Changing a minibinder against a DUF1330 domain-containing protein

The target was a DUF1330 domain-containing protein from Pseudomonadota.

Target sequence: MAAYVIGALTVHHTDWQQEYGAKMPALIQKHGGKLLARAPAGQLEGEALLHGLTVMIEFPTQAQAQAWHADPEHLPLRKLRQGGSHMDMMLVDGL

Starting binder sequence: SLEHQPGLNYVPKTPDEAMQYIALVYMLVMPELLPEDAEEFRRALEELARRYAEAGGRDGEEFRRQVLRAAEEYRRRGRERLRRRRQ

All structures and binding outcomes here were computed from models of the complex, and none was measured.

According to the structural model, the first trial, p.Pro6His with p.Gln20Phe, greatly decreased binding. In the binder's first helix, Gln20 had rested against target Thr10 and His51 and hydrogen-bonded to the target backbone at Val11 and His51, while the binder's loop residue Pro6 only grazed target Gly42. The variant could not be placed reliably. A phenyl ring cannot replace an amide's hydrogen bonds, which may explain the loss.

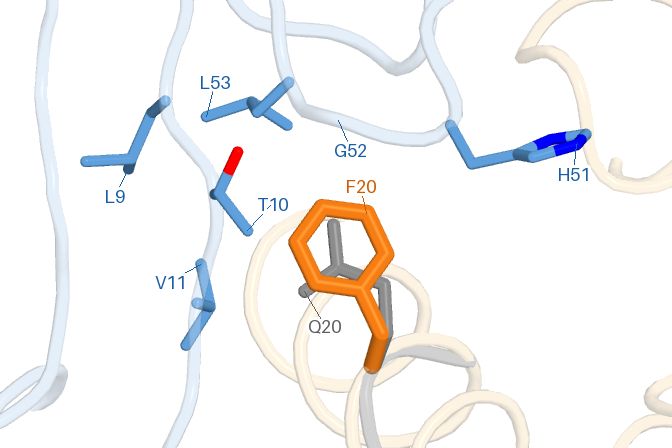
The p.Gln20Phe change laid onto the earlier pose, with the old side chain gray, the new one orange, and target residues including Thr10, Val11 and His51 blue. Here and below, any dashes link polar atoms that lie close in one sampled model; the discussion ignores those that don't recur across predictions.

The second trial, p.Pro6Ile with p.Leu24Pro, worsened predicted binding. Binder Leu24, in the first helix, had lain against target Pro40, Gly52 and Leu53. Proline kept only the Leu53 contact, binder Ile6 found no steady partner, and the binder shifted on the target. Proline's short reach and tendency to bend helices could both have contributed.

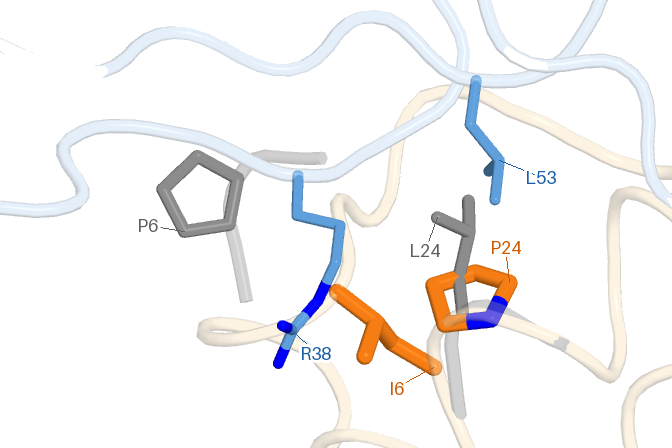
The p.Leu24Pro and p.Pro6Ile changes with target Arg38 and Leu53, the old binder laid onto the new pose.

Following p.Met19His and p.Met27Arg, the binder was predicted to bind far less tightly. Both methionines sat in its first helix, Met19 against target His12 and Met27 against target Leu9, Gln17, Arg38 and Leu53. No dependable pose emerged, but a positive charge would plausibly be unwelcome among leucines and another arginine.

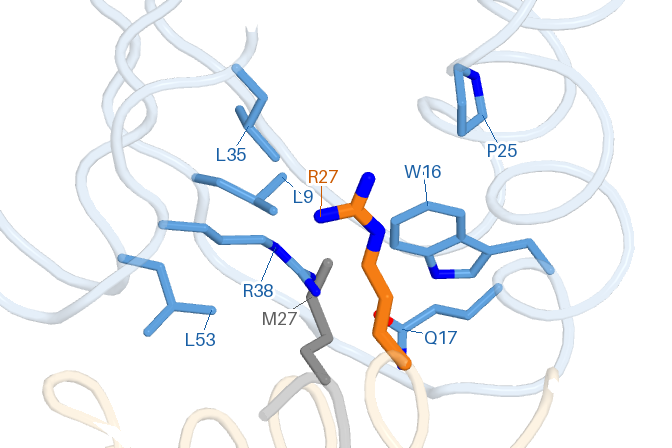
The p.Met27Arg change with target residues including Leu9, Gln17, Arg38 and Leu53.

The fourth trial tried p.Met30Arg and p.Arg42Thr; modelled binding dropped sharply. Binder Met30 had touched target Gln17 and Gln18, while Arg42, in the binder's second helix, had hydrogen-bonded to target Thr14 and lain along Thr14 and Asp15. Threonine may be too short to span that gap, although the variant's placement was too uncertain to tell.

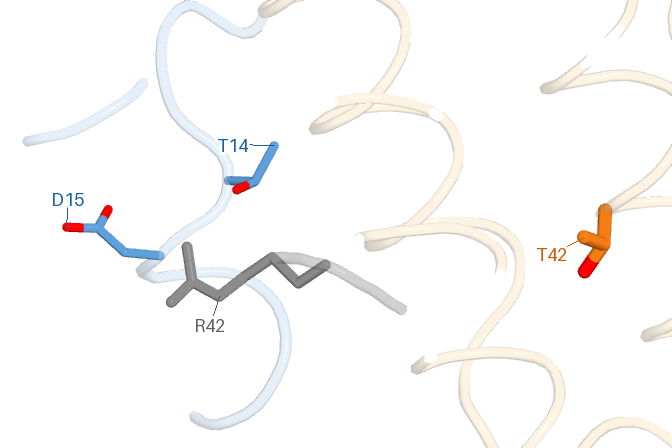
The p.Arg42Thr change laid onto the earlier pose, with target Thr14 and Asp15.

There was reason to expect that p.Met27Gln with p.Glu39Leu made binding neither appreciably stronger nor weaker. Binder Gln27 kept only target Arg38 from methionine's partners, and Glu39, in the binder's second helix, had merely brushed target Gln18 before its replacement. New contacts elsewhere, including binder Gln20 against target Val11 and Leu53, may have offset the losses. The starting sequence remained the working design.

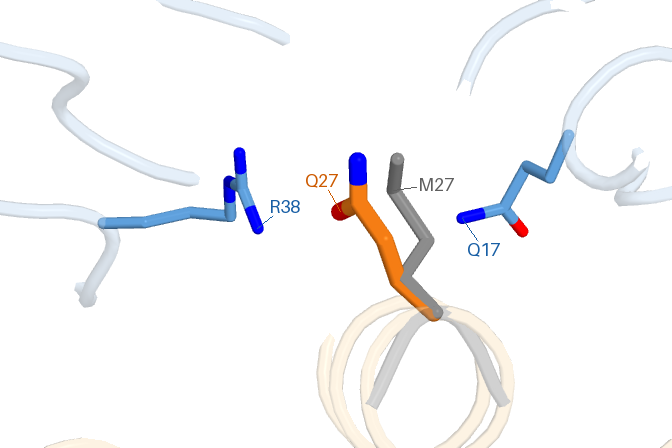
The p.Met27Gln change with target Gln17 and Arg38, the old binder laid onto the new pose.

The predicted outcome of p.Gln20Leu with p.Arg42Val was a large loss of binding. These changes removed the binder side chains that had hydrogen-bonded to the target backbone and to target Thr14, and the model settled on no trustworthy arrangement. Hydrocarbon replacements would probably leave those polar groups without partners.

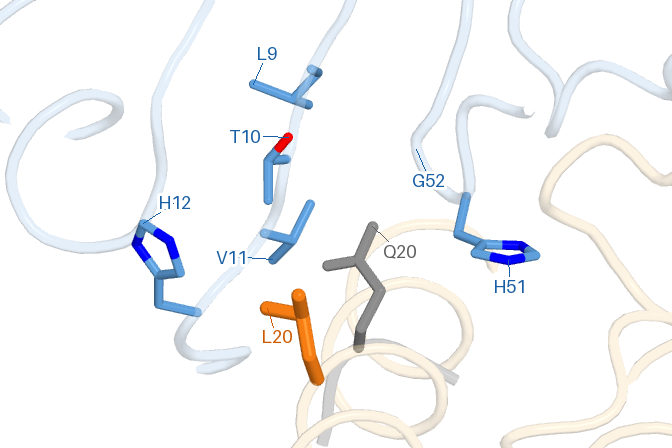
The p.Gln20Leu change laid onto the earlier pose, with target Thr10, Val11, His51 and their neighbours.

According to the model, p.Gln20Lys with p.Leu28Gln decreased binding. Leu28, in the binder's first helix, had leaned on target Ala39 and Pro40, and the new contacts could not be assigned with confidence. Lysine can donate hydrogen bonds but cannot accept them, so it may be a poor substitute for binder Gln20 beside the target backbone.

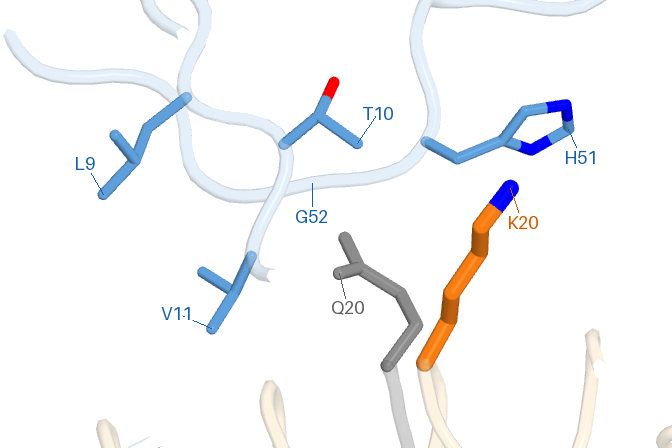
The p.Gln20Lys change with target Leu9, Thr10, Val11, His51 and Gly52.

The eighth trial, p.Leu8His with p.Gln20Tyr, greatly worsened predicted binding. The binder's loop residue Leu8 had touched target Pro40, and again no reliable pose was found. Aromatic, aliphatic and charged replacements of binder Gln20 had all accompanied losses, suggesting that its amide mattered, though each came with another change.

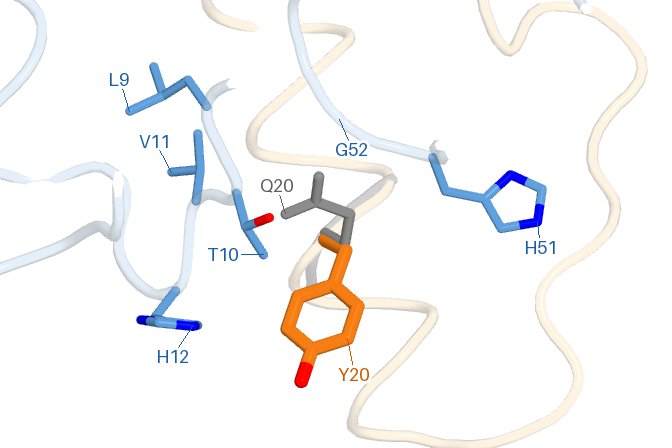
The p.Gln20Tyr change laid onto the earlier pose, with target residues including Thr10, Val11 and His51.

Following p.Leu28Pro and p.Arg86Gln, the binder was expected to bind more tightly. Binder Pro28 gave up leucine's contacts with target Ala39 and Pro40 and only grazed target Arg38. Position 86, in the binder's third helix, had no steady contact before or after. Elsewhere, binder Tyr10 replaced Leu8 against target Pro40, and binder Met19 and Gln20 settled against target Val11. The same gains had appeared in the unfavorable second trial, so the contacts did not readily explain the improvement. Both changes were carried into the working design.

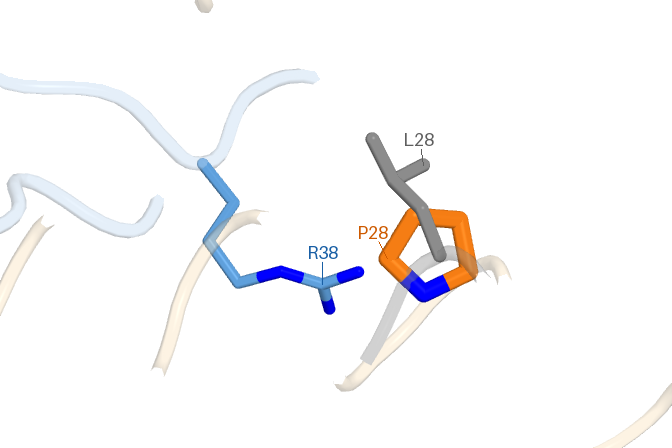
The p.Leu28Pro change with target Arg38, the old binder laid onto the new pose.

The tenth trial tried p.Tyr26Leu and p.Pro28Ile; modelled binding rose sharply. In the binder's first helix, Tyr26 had lain against target Gln17 and Gln18, whereas Leu26 met target Thr14 and Gln17. Binder Ile28 still only skimmed target Arg38, and binder Met27 traded target Gln17 for Leu53. Leucine may fit better beside threonine's methyl group, and removing proline may have steadied the helix, but neither effect was isolated. Both changes joined the working design, which retained Gln86.

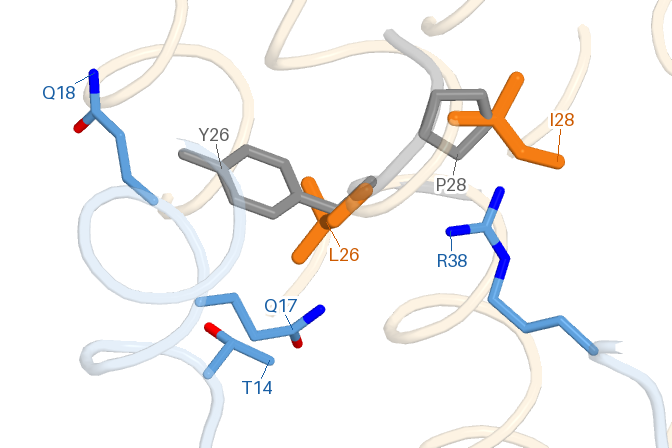
The p.Tyr26Leu and p.Pro28Ile changes with target Thr14, Gln17, Gln18 and Arg38.

There was reason to expect that p.Gly7Lys with p.Met27Arg made binding weaker. Binder Met27 had been touching target Arg38 and Leu53; arginine lost the leucine contact and brought its charge close to Arg38. Lys7, in the binder's loop, only brushed target Arg38, Ala39 and Pro40. Charge repulsion would fit both losses involving binder Arg27 and the earlier tolerance of neutral glutamine there.

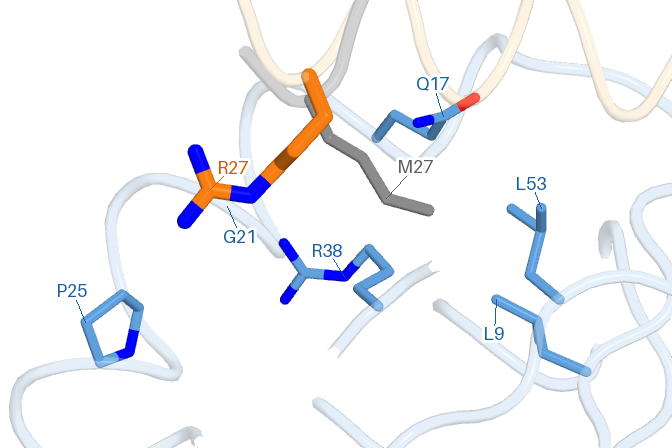
The p.Met27Arg change with target Arg38, Leu53 and surrounding residues.

The computed outcome of p.Ala38Thr with p.Glu46Leu was a large loss of binding. Glu46, in the binder's second helix, had hydrogen-bonded to both the backbone and side chain of target Thr14, which leucine scarcely reached. Binder Thr38 made fuller contact with target Gln18 than alanine had, but that apparently could not make up for the missing carboxylate.

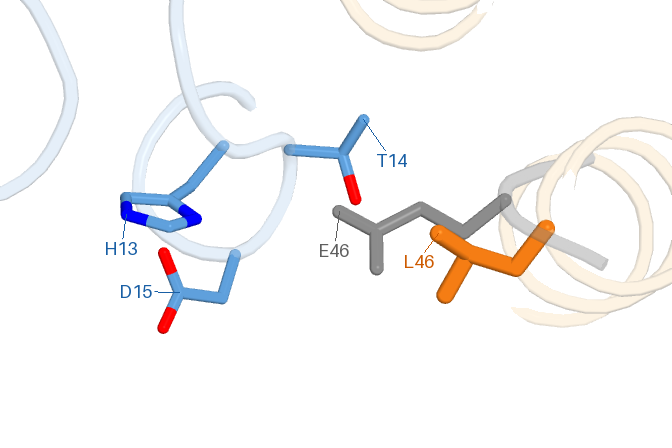
The p.Glu46Leu change with target His13, Thr14 and Asp15.

According to the structural model, p.Ile28Ala with p.Glu46Leu greatly decreased binding. Binder Ala28 grazed target Arg38 just as isoleucine had, while binder Leu46 again lacked the hydrogen bonds to target Thr14. As in the previous trial, binder Met19 lost its hold on target Val11 and His12. Similar losses with different companion changes pointed to p.Glu46Leu as the likely cause.

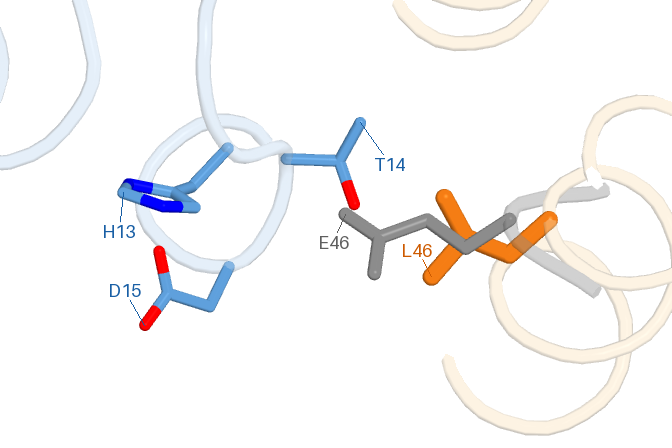
Target His13, Thr14 and Asp15 around the p.Glu46Leu change.

The fourteenth trial, p.Ala23Lys with p.Glu46Asp, made predicted binding much worse. Ala23, in the binder's first helix, had nestled against target Val11, its backbone hydrogen-bonded to target Gln17. Lysine touched target Val11 and His12 and bonded instead to the His12 backbone, and the pose shifted. Binder Asp46 had no steady contact. Lysine may have crowded a close approach, while aspartate may have been too short despite keeping glutamate's charge.

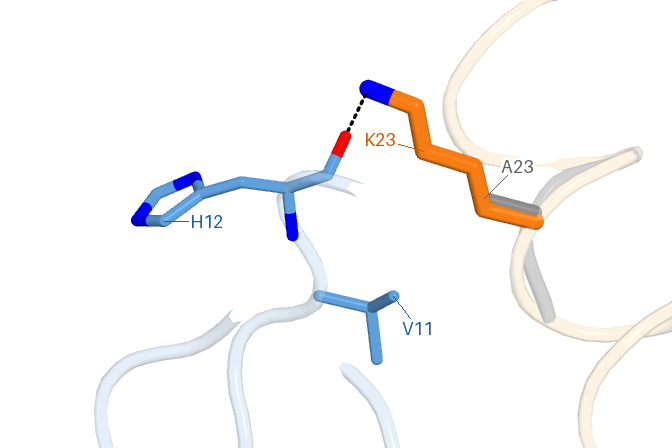
The p.Ala23Lys change with target Val11 and His12, the old binder laid onto the new pose.

Following p.Leu24Asp and p.Met30Trp, the binder was predicted to bind far less tightly. Binder Leu24 had rested on target Arg38 and Leu53; aspartate kept the Leu53 contact and formed a salt bridge with Arg38. Binder Trp30 retained methionine's partners, target Gln17 and Gln18, but binder Ala23 and Leu26 lost their links to Gln17. The cost of partly burying a charge, or of accommodating a bulky ring, may have outweighed the salt bridge.

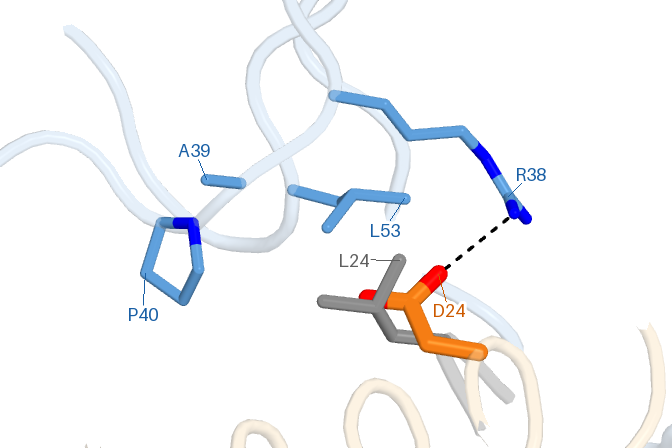
The p.Leu24Asp change with target Arg38, Ala39, Pro40 and Leu53.

The sixteenth trial tried p.Leu26Gln and p.Glu46His; binding fell steeply in the model. Binder Gln26 still touched target Thr14 and now hydrogen-bonded to target Gln17, but binder His46 only skimmed target His13 and Thr14. Losing glutamate's hydrogen bonds was again a likely explanation, leaving glutamine's own effect unclear.

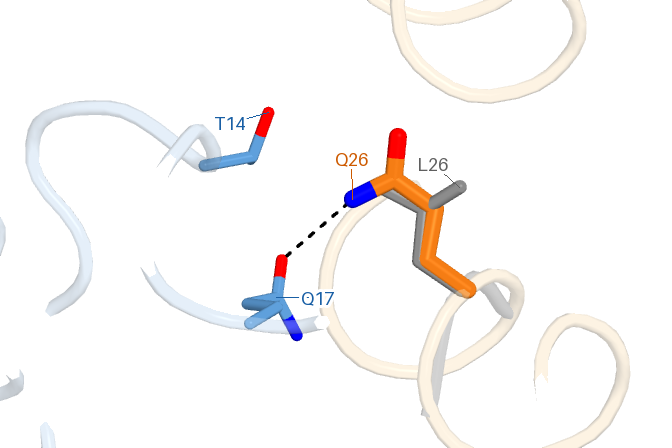
The p.Leu26Gln change with target Thr14 and Gln17.

There was reason to expect that p.Ala23Val with p.Arg42His made binding much weaker. Binder Val23 touched target Val11 and Thr14 but lacked alanine's backbone bond to target Gln17. Binder His42 kept the hydrogen bond to target Thr14 while losing contact with Asp15. Binder Gln20 also lost its bond to the backbone of target Val11, suggesting that even modest extra bulk nearby could disturb the helix's fit.

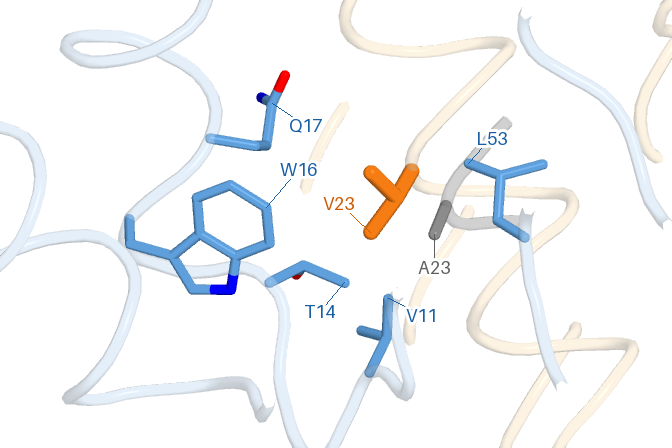
The p.Ala23Val change with target Val11, Thr14, Trp16, Gln17 and Leu53.

The predicted outcome of p.Leu26Ala with p.Glu39Asp was a large loss of binding. Where binder Leu26 had pressed against target Thr14 and Gln17, alanine only grazed Gln17, and binder Asp39 lost glutamate's faint contact with target Gln18. Since an earlier replacement of binder Glu39 had been tolerated, the shortened side chain at position 26 was the likelier cause.

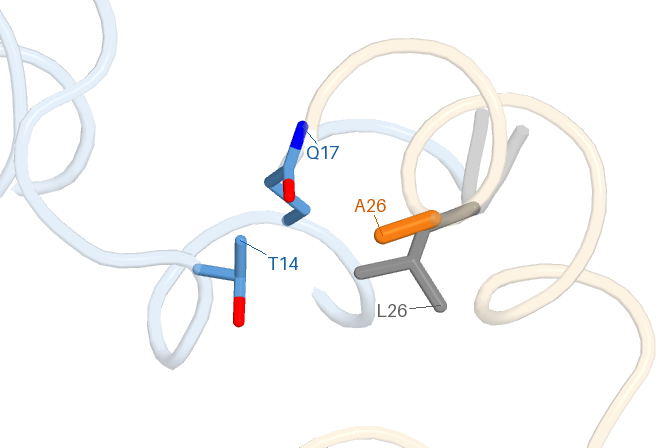
The p.Leu26Ala change with target Thr14 and Gln17.

The best design overall was the working design from the tenth trial, which differed from the start by p.Tyr26Leu, p.Leu28Ile and p.Arg86Gln. Its predicted binding was far better than the starting binder's, and its interface was modelled with confidence.

Final binder sequence: SLEHQPGLNYVPKTPDEAMQYIALVLMIVMPELLPEDAEEFRRALEELARRYAEAGGRDGEEFRRQVLRAAEEYRRRGRERLRRRQQ

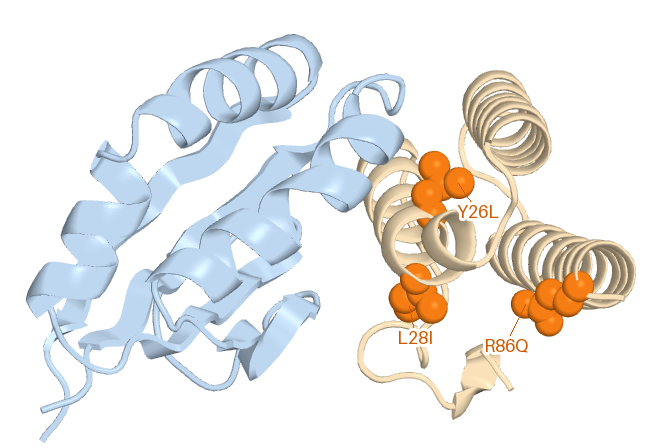
The whole final complex, with the target pale blue, the binder pale orange, and the side chains that differ from the start as orange spheres.

The predictions favored a binder that met the target's stretch from Thr10 to Asp15 with well-placed polar groups. These were binder Gln20, offering an amide to the backbone of target Val11, and binder Arg42 and Glu46, reaching target Thr14 with long, hydrogen-bonding side chains. Around them, the favored binder had a small Ala23 against target Val11, a medium-sized aliphatic Leu26 against target Thr14 and Gln17, and uncharged Leu24 and Met27 against target Arg38 and Leu53. Binder Tyr10, Met19 and Met30 added packing against target Pro40, His12 and Gln18, respectively, while binder Ile28 and Gln86 made little or no contact.

The predictions argued against replacing binder Gln20 or Glu46, shortening Leu26 or Arg42, enlarging Ala23, putting proline or aspartate at position 24, or bringing a positive charge at position 27 close to target Arg38. Because every trial paired its changes, these preferences remained inferences, best supported where different replacements at one position all accompanied predicted losses.